Target: nuclear transport factor 2 family protein from Actinomycetes, possibly one domain of it: MYDELELKAVALEYTRCINAGDLDGLLALFAENVRFEDPVGSRPIHGKAAVRERLADAVRGRVHETPGQIVAAHDGRHIAIPVTILIDDPEDPGGRRMKINIVSVCRFDRTRRIDDVRAFWGRTDVSFVETSTPEPAKETS

Starting binder, a nanobody, with residues numbered sequentially from the first: QVQLVESGGGLVQAGGSLRLSCAASGSIRNILEMGWYRQAPGKQRELVAAIFVLYFLTYADSVKGRFTLSRDNAKNTVYLQMNSLKPEDTAVYYCNVQTENGYWGQGTQVTVSS

A model of the two together, with the target as the first chain:
């Protein structure tokens, strides 16, 4: 019971930190040798320094994460986090924000630090949304 | 109505280089992915390289380290720099642009002689 609730609390703290742009708080949640594969199928990145760079990019993109119901594995080591993110696409200036539906699987080490992240999402999980009061077919940023 | 204009193919000796380009024009919105596929005679079309949203690059294992995909967002153009070419790279290369729909170029022949 304690281990599952503690792991879920780490995931909620991750969400709080990324939405606040708190990179120091985020990196405190990771193991030094973390493996981070996002999306699954891309080249994984390794270590806190590389993860900091990736998350800093997300903060620059004004990321906002909304978690769904977090599920814990019976092994006391894994959680699955459905999350919807909103983020700018810096490769499309003047484009709309992207909405991405993700399921992340996180693994924890013995000190309750995240040592593996696998984020599942692909082309069909990306949509483009208005950044202001909705109006059909036109984009703002 | 997306139009794809491919260029840069041709005949080259093994060990040489070519640079392919693909310019996308027309009613282009919300590009999810841009890249290159190839088809050799008697083979199925295969992914060579693609740029997915948020700068995620994918390369076929057979071309990693030799081919480099890049994108000029201002021109909606992707480039495939092909170095250290081998005869097995001989194929028709197709530009692909994915939005809500998939668009394909007409193909450009790359021939690598030994």

Every structure and every outcome below was computed from predicted complexes, judged at the binding interface, and none was measured.

## R29→F + F56→Y

The R29→F + F56→Y mutant was scored against the running best, here the starting binder, and its predicted binding was judged worse. The binder's R29, in CDR1, had sat near the target's R96, two positive charges facing each other. F56, in CDR2, had lain against the target's D38, P39, R54 and W121. Neither new side chain was placed reliably in the model, so the replacement contacts are unknown. One possible reason is that tyrosine's added hydroxyl suited F56's mostly buried surroundings poorly. The starting binder remained the running best.

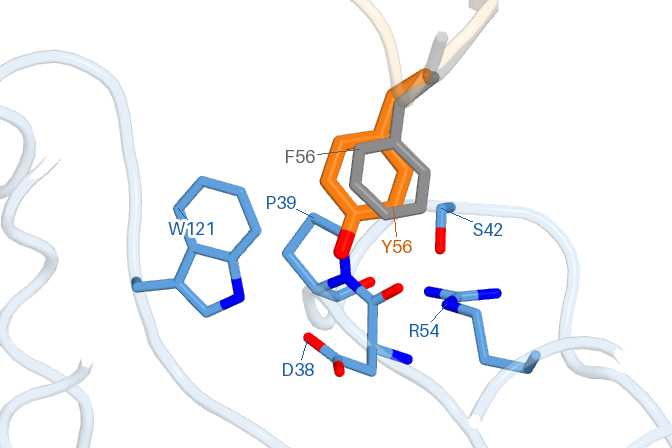
Close-up of F56→Y laid onto the earlier design's pose, with the old side chain gray, the new one orange and target residues D38, P39, S42, R54 and W121 blue. Here and below, any dashes link polar atoms that lie close in one sampled model; the discussion ignores those that don't recur across predictions.

## L54→Y + F56→M

Introduced into the binder, L54→Y + F56→M gave an affinity predicted to be compromised. Both positions are in CDR2. L54 had made a greasy contact with the target's M98, and F56 had covered D38, P39, R54 and W121. The model could not settle where Y54 or M56 would go. The larger, more polar tyrosine may have fitted poorly beside M98, but the two mutations were not separated. The running best did not change.

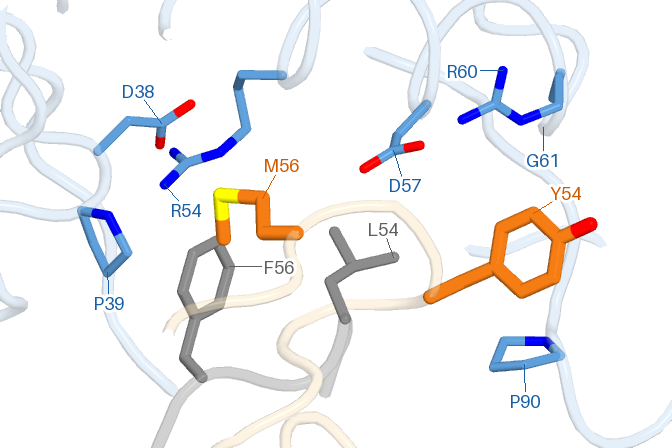
Close-up of L54→Y and F56→M, with target residues D38, P39, R54, D57, R60, G61 and P90.

## R29→P + Y55→F

For the binder in complex with the target, R29→P + Y55→F was predicted to be an affinity-reducing change. R29 again gave up its place near the target's R96, this time to proline, which stiffens a loop. Y55, in CDR2, had rested on the target's P90, and Y55→F removed only its hydroxyl. Neither replacement had a dependable position. Relieving the repulsion at R96 evidently brought no overall gain here, and the contacts do not show which mutation did the harm. The mutant was set aside.

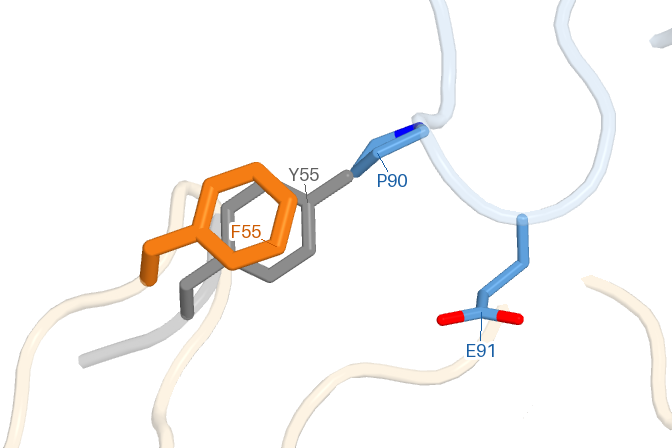
Close-up of Y55→F, with target residues P90 and E91.

## N30→S + F52→G

In simulations of the complex with the target, the N30→S + F52→G mutant was predicted to bind less favorably than the running best. N30, in CDR1, had touched the target's F128. F52, in CDR2, had spread over W121, G122 and R123. The model gave no trustworthy arrangement for S30 or G52. Glycine has no side chain with which to cover that surface, a likely contributor to the loss, though N30→S came with it. The starting binder was retained.

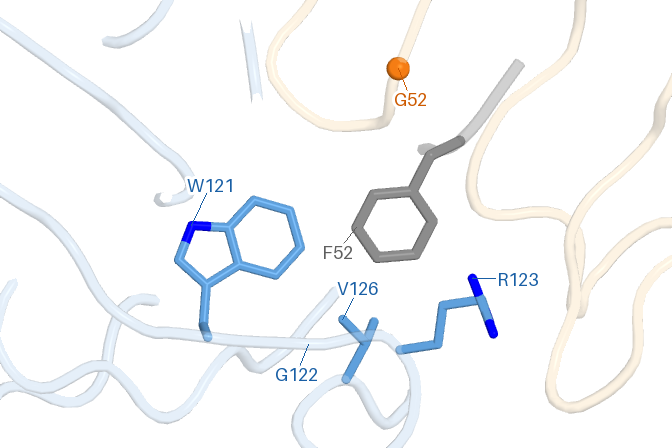
Close-up of F52→G, with target residues W121, G122, R123 and V126.

## F52→Y + L54→Q

F52→Y + L54→Q in the binder: likely a poorer binder than the running best, by prediction. F52 had covered the target's W121, G122 and R123, while its CDR2 neighbor L54 had touched M98. No firm placement emerged for either new residue. Both mutations added polarity where the old side chains were purely hydrophobic, which may have cost favorable burial. Their separate effects are unknown, and the starting binder stayed in front.

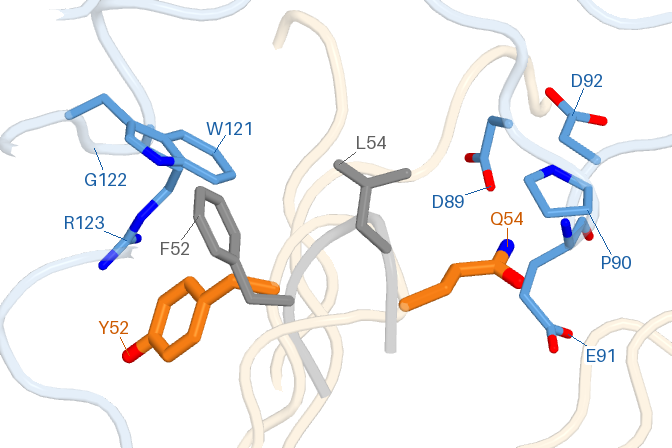
Close-up of F52→Y and L54→Q laid onto the earlier design's pose, with target residues D89, P90, E91, D92, W121, G122 and R123.

## L54→M + Q98→L

The L54→M + Q98→L mutant was scored against the running best, and its predicted binding was judged worse. L54 had touched the target's M98. Q98, in CDR3, had only a marginal contact with R123. Neither M54 nor L98 was located with confidence. Methionine is hydrophobic like leucine, so lost greasiness is a weak explanation at position 54; at 98, leucine gave up a polar group near a charged arginine, which may have mattered more. The running best was unchanged.

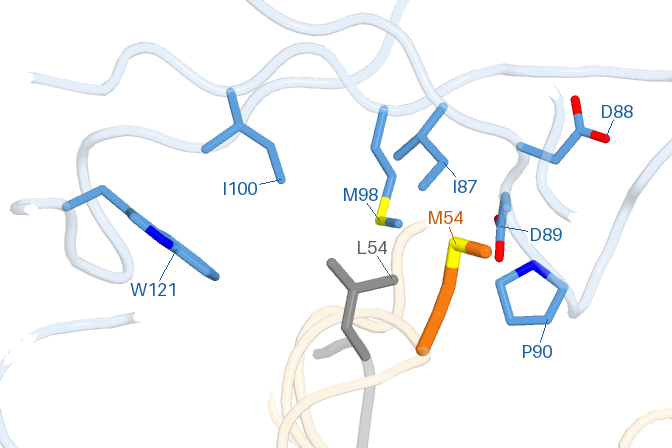
Close-up of L54→M, with target residues I87, D88, D89, P90, M98, I100 and W121.

## R29→G + Q98→D

Introduced into the binder, R29→G + Q98→D gave an affinity predicted to be compromised. R29→G removed the positive charge near the target's R96, and Q98→D put a negative charge near R123. On charge alone, both might look helpful, yet the prediction went the other way. The positions of G29 and D98 were uncertain, and the contacts do not explain the result. The starting binder was still the one to build on.

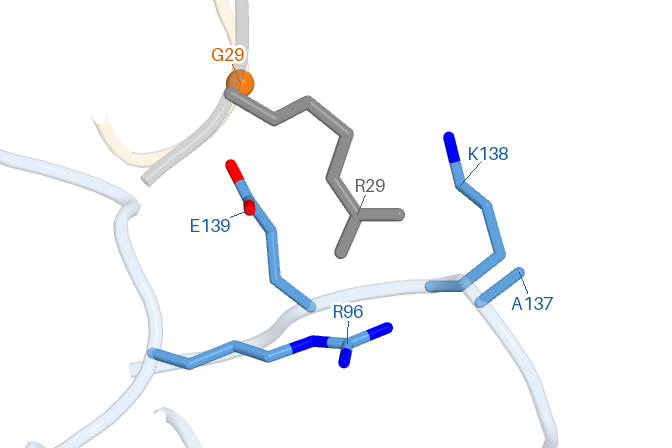
Close-up of R29→G laid onto the earlier design's pose, with target residues R96, A137, K138 and E139.

## T58→I + E100→D

For the binder in complex with the target, T58→I + E100→D was predicted to be an affinity-enhancing change. T58 sits in CDR2 and E100 in CDR3. Neither had a lasting contact with the target before the change, and neither I58 nor D100 had one afterward. The contacts therefore leave the improvement unexplained, and it cannot be assigned to one mutation. This mutant became the running best, so I58 and D100 were carried forward.

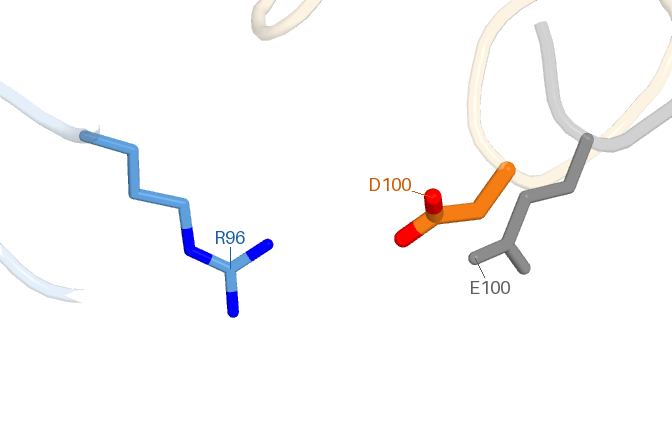
Close-up of E100→D, with target residue R96.

## V53→I + L54→Y

In simulations of the complex with the target, the V53→I + L54→Y mutant was predicted to bind far less favorably than the running best. V53, in CDR2, had touched the target's M98 and W121; L54 now reached P90 as well as M98. The model was unsure of both new side chains. Each was larger than the one it replaced, so crowding in this hydrophobic patch is a plausible cause. The mutant was dropped, and V53 and L54 stayed.

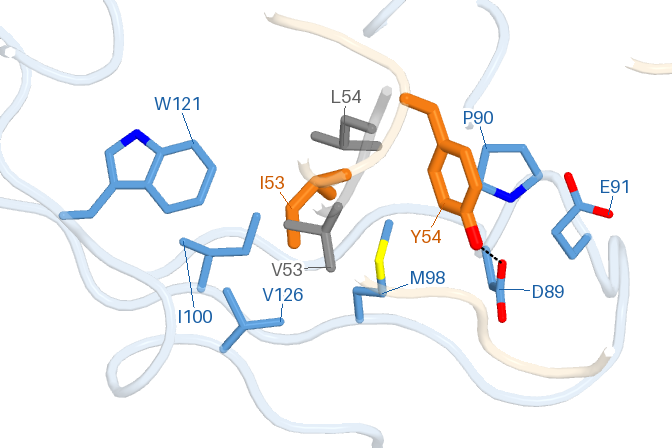
Close-up of V53→I and L54→Y, with target residues D89, P90, E91, M98, I100, W121 and V126.

## L32→M + Y55→N

L32→M + Y55→N in the binder: likely on par with the running best, by prediction. L32, in CDR1, had touched the target's R123, V126 and F128; M32 held on only to F128. Y55 had leaned on P90 and E91 and hydrogen-bonded to E91; N55 kept just the hydrogen bond. The binder's R71 also lost a salt bridge with E91. Why these losses left the outcome roughly level is not clear from the contacts. With no gain, the mutant was not carried forward.

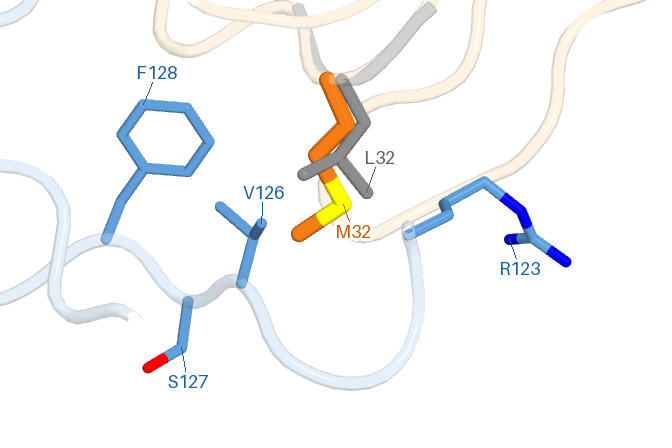
Close-up of L32→M, with target residues R123, V126, S127 and F128.

## F52→W + F56→Y

The F52→W + F56→Y mutant was scored against the running best, and its predicted binding was judged far worse. Both CDR2 phenylalanines had met the target's W121; F52 also touched G122 and R123, and F56 also touched D38, P39 and R54. Neither W52 nor Y56 could be placed securely. Keeping aromatic rings was evidently not enough, and tryptophan's extra bulk may have been hard to accommodate. The running best stood.

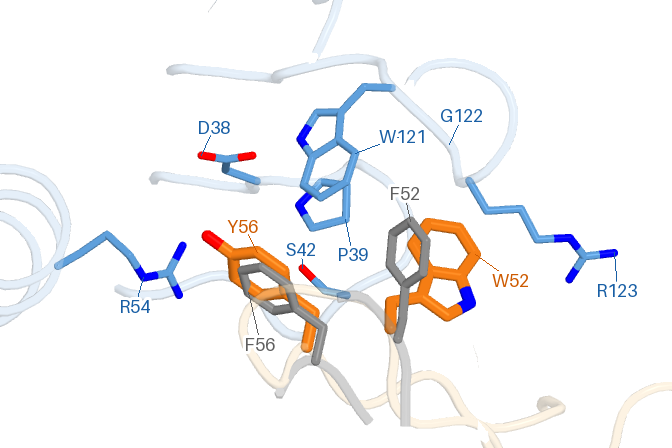
Close-up of F52→W and F56→Y, with target residues D38, P39, S42, R54, W121, G122 and R123.

## I31→K + E33→V

Introduced into the binder, I31→K + E33→V gave an affinity predicted to be severely compromised. In CDR1, I31 had only a fringe contact with the target's F128, whereas E33 had formed a salt bridge with R123. The new residues had no reliable placement. Valine has no charge to pair with arginine, so the loss of that salt bridge is a likely contributor, although I31→K may also have hurt. E33 and I31 remained in the running best.

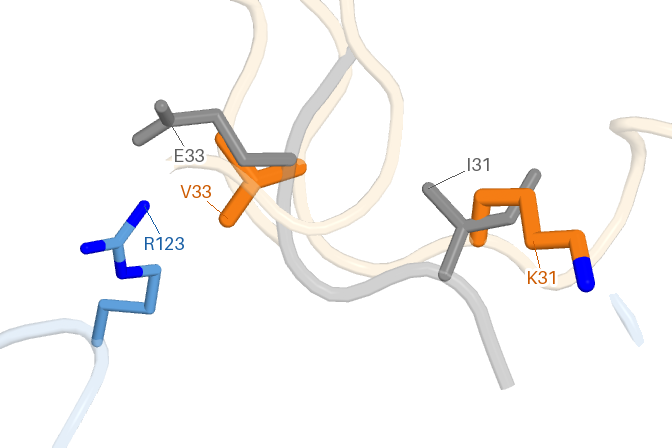
Close-up of E33→V and I31→K laid onto the earlier design's pose, with target residue R123.

## L32→I + F56→N

For the binder in complex with the target, L32→I + F56→N was predicted to be a strongly affinity-enhancing change. I32 preserved the contacts of L32 with the target's R123, V126 and F128. At position 56, the broad phenylalanine contact with D38, P39, R54 and W121 gave way to a smaller one: N56 touched P39 and hydrogen-bonded to R54. Elsewhere, the binder's Y37 gained a hydrogen bond to R123, F52 reached V126 and I58 reached S42, while Y55 lost its hydrogen bond to E91. A polar side chain beside a charged arginine may have helped, but the mutations were not tested apart. This mutant became the running best, with I32 and N56 carried forward.

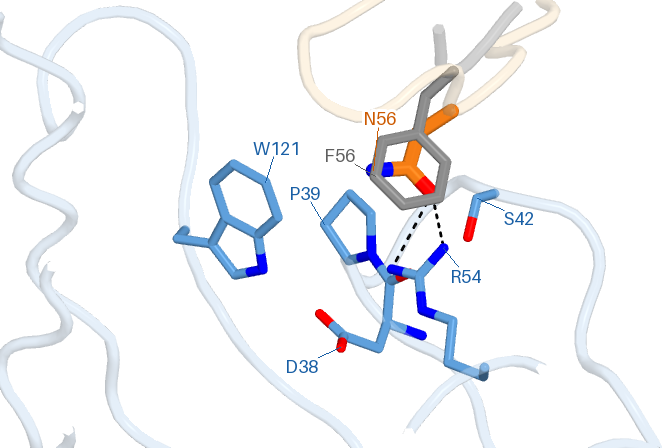
Close-up of F56→N, with target residues D38, P39, S42, R54 and W121.

## V53→M + N96→F

In simulations of the complex with the target, the V53→M + N96→F mutant was predicted to bind far less favorably than the running best. V53 had touched the target's M98, W121 and V126; M53 no longer reached V126. In CDR3, N96 had hydrogen-bonded to R123, and F96 merely lay against it. Nearby, L54 exchanged M98 for E91, F52 lost V126 and Y55 lost P90. Phenylalanine's side chain cannot replace asparagine's polar group, which may explain part of the drop. Neither mutation was adopted.

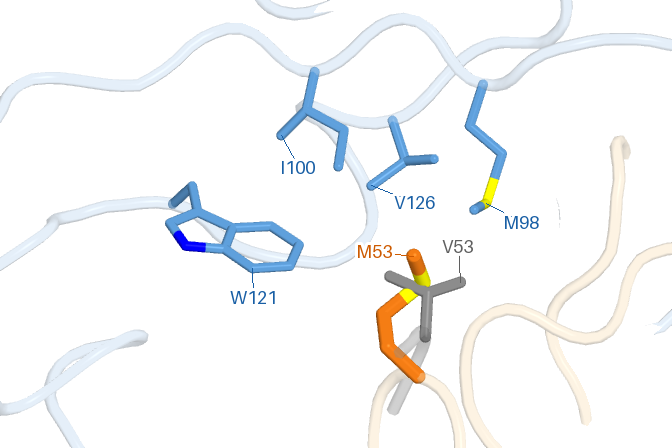
Close-up of V53→M, with target residues M98, I100, W121 and V126.

## I31→P + N56→S

I31→P + N56→S in the binder: likely a much poorer binder than the running best, by prediction. P31 lost the slight contact I31 had with the target's F128. S56 still touched P39 but no longer hydrogen-bonded to R54. E33 gained a side-on contact with R123, while F52 lost V126. Serine is shorter than asparagine, which may be why the bond to R54 disappeared, but proline's effect on CDR1 cannot be separated from this. The running best kept I31 and N56.

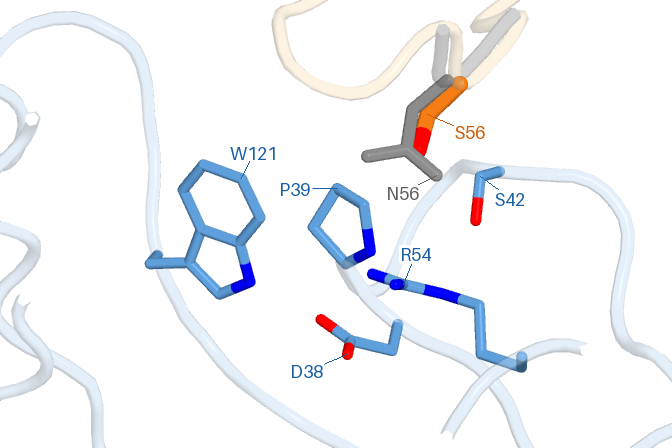
Close-up of N56→S, with target residues D38, P39, S42, R54 and W121.

## E33→W + N56→S

The E33→W + N56→S mutant was scored against the running best, and its predicted binding was judged far worse. W33 rested against the target's R123 but could not form the salt bridge E33 had made. S56 again touched P39 without the hydrogen bond to R54. The binder's N96 and Q98 also lost contacts with R123, and F52 lost V126. Swapping a negative charge for a neutral ring beside arginine is a plausible cause of much of the damage. The running best was left as it was.

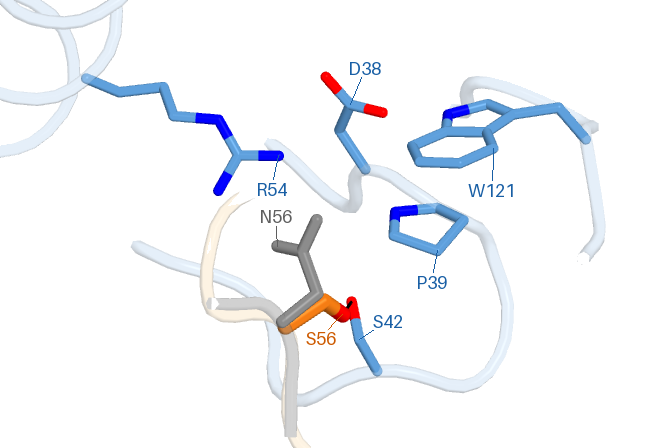
Close-up of N56→S, with target residues D38, P39, S42, R54 and W121.

## L54→I + N56→G

Introduced into the binder, L54→I + N56→G gave an affinity predicted to be severely compromised. L54 had by now settled among the target's I87, P90 and M98, and N56 had touched P39 and hydrogen-bonded to R54. Neither I54 nor G56 was modelled with certainty. Glycine has no side chain to offer R54, a likely part of the loss; isoleucine's different branching may also have mattered. L54 and N56 were retained.

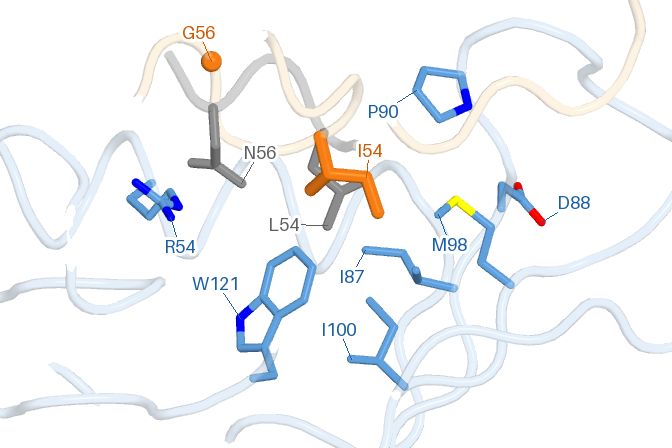
Close-up of L54→I and N56→G, with target residues R54, I87, D88, P90, M98, I100 and W121.

## F52→L + L57→E

For the binder in complex with the target, F52→L + L57→E was predicted to be an affinity-enhancing change. F52 had touched the target's P39, W121, G122, R123 and V126; the smaller L52 kept W121, G122 and R123. Next along CDR2, L57 had grazed S42 and R43, and E57 did the same while also reaching G41. The binder's E33 gained a further contact with R123. A negative charge near R43 may have helped, though the gain belongs to the pair. This mutant became the running best.

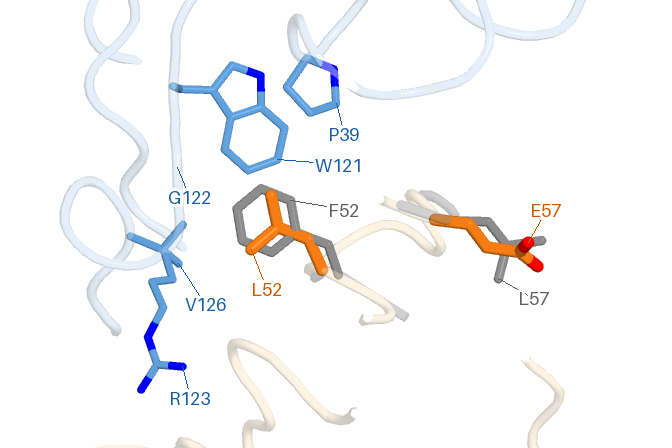
Close-up of F52→L and L57→E, with target residues P39, W121, G122, R123 and V126.

## The overall best

The last mutant was the best overall, and its predicted binding was far better than the starting binder's. It combines L32→I, F52→L, F56→N, L57→E, T58→I and E100→D.

Final binder: QVQLVESGGGLVQAGGSLRLSCAASGSIRNIIEMGWYRQAPGKQRELVAAILVLYNEIYADSVKGRFTLSRDNAKNTVYLQMNSLKPEDTAVYYCNVQTDNGYWGQGTQVTVSS

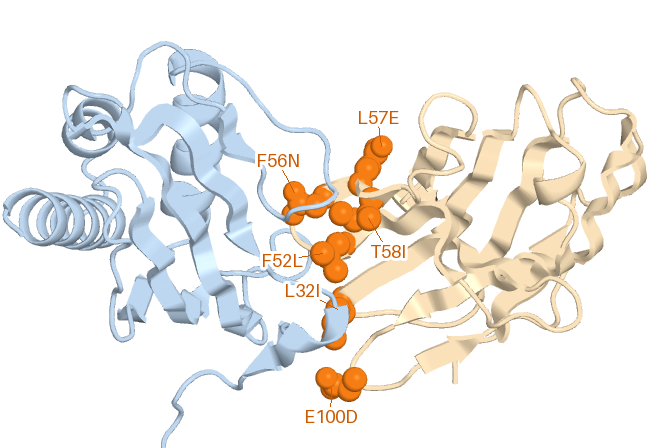
The whole final complex, with the target pale blue, the binder pale orange and the side chains that differ from the start shown as orange spheres.

## What this target wants from a binder

The predictions favor a binder that answers the target's R123 with polar and negatively charged groups. E33 forms a salt bridge with it, and Y37, N96 and Q98 hydrogen-bond to it. Both mutants that lost E33 fared far worse, as did the one that lost N96, though each carried a second mutation.

Around this charged center, the predictions favor compact hydrophobic side chains. I32 meets R123, V126 and F128; L52 meets W121, G122 and R123; V53 meets M98, W121 and V126. At 52, glycine, tyrosine and tryptophan all appeared in poorer mutants, while leucine appeared in a better one. At 54, leucine sits among I87, P90 and M98, and every mutant that replaced it, even with methionine or isoleucine, was predicted to be poorer. V53 is best left alone too, since isoleucine and methionine both came with large losses.

Position 56 favors asparagine, which touches P39 and hydrogen-bonds to R54. Phenylalanine was serviceable at the start, but serine and glycine accompanied large losses once asparagine was in place.

At the edge, charge complementarity looks useful. In the final model, D100 pairs with R96, R71 with E91, and R29 with D92. R29 began near R96, an apparent clash, yet none of its replacements came with a gain. Y55 rests on P90 and E91, but its importance is less certain, because a mutant with asparagine there held level.

The main things to avoid are removing the charge at 33, enlarging the side chains at 53 and 54, and shortening the one at 56. Because mutations were always made in pairs, these remain leanings of the predictions and not proven rules for single positions.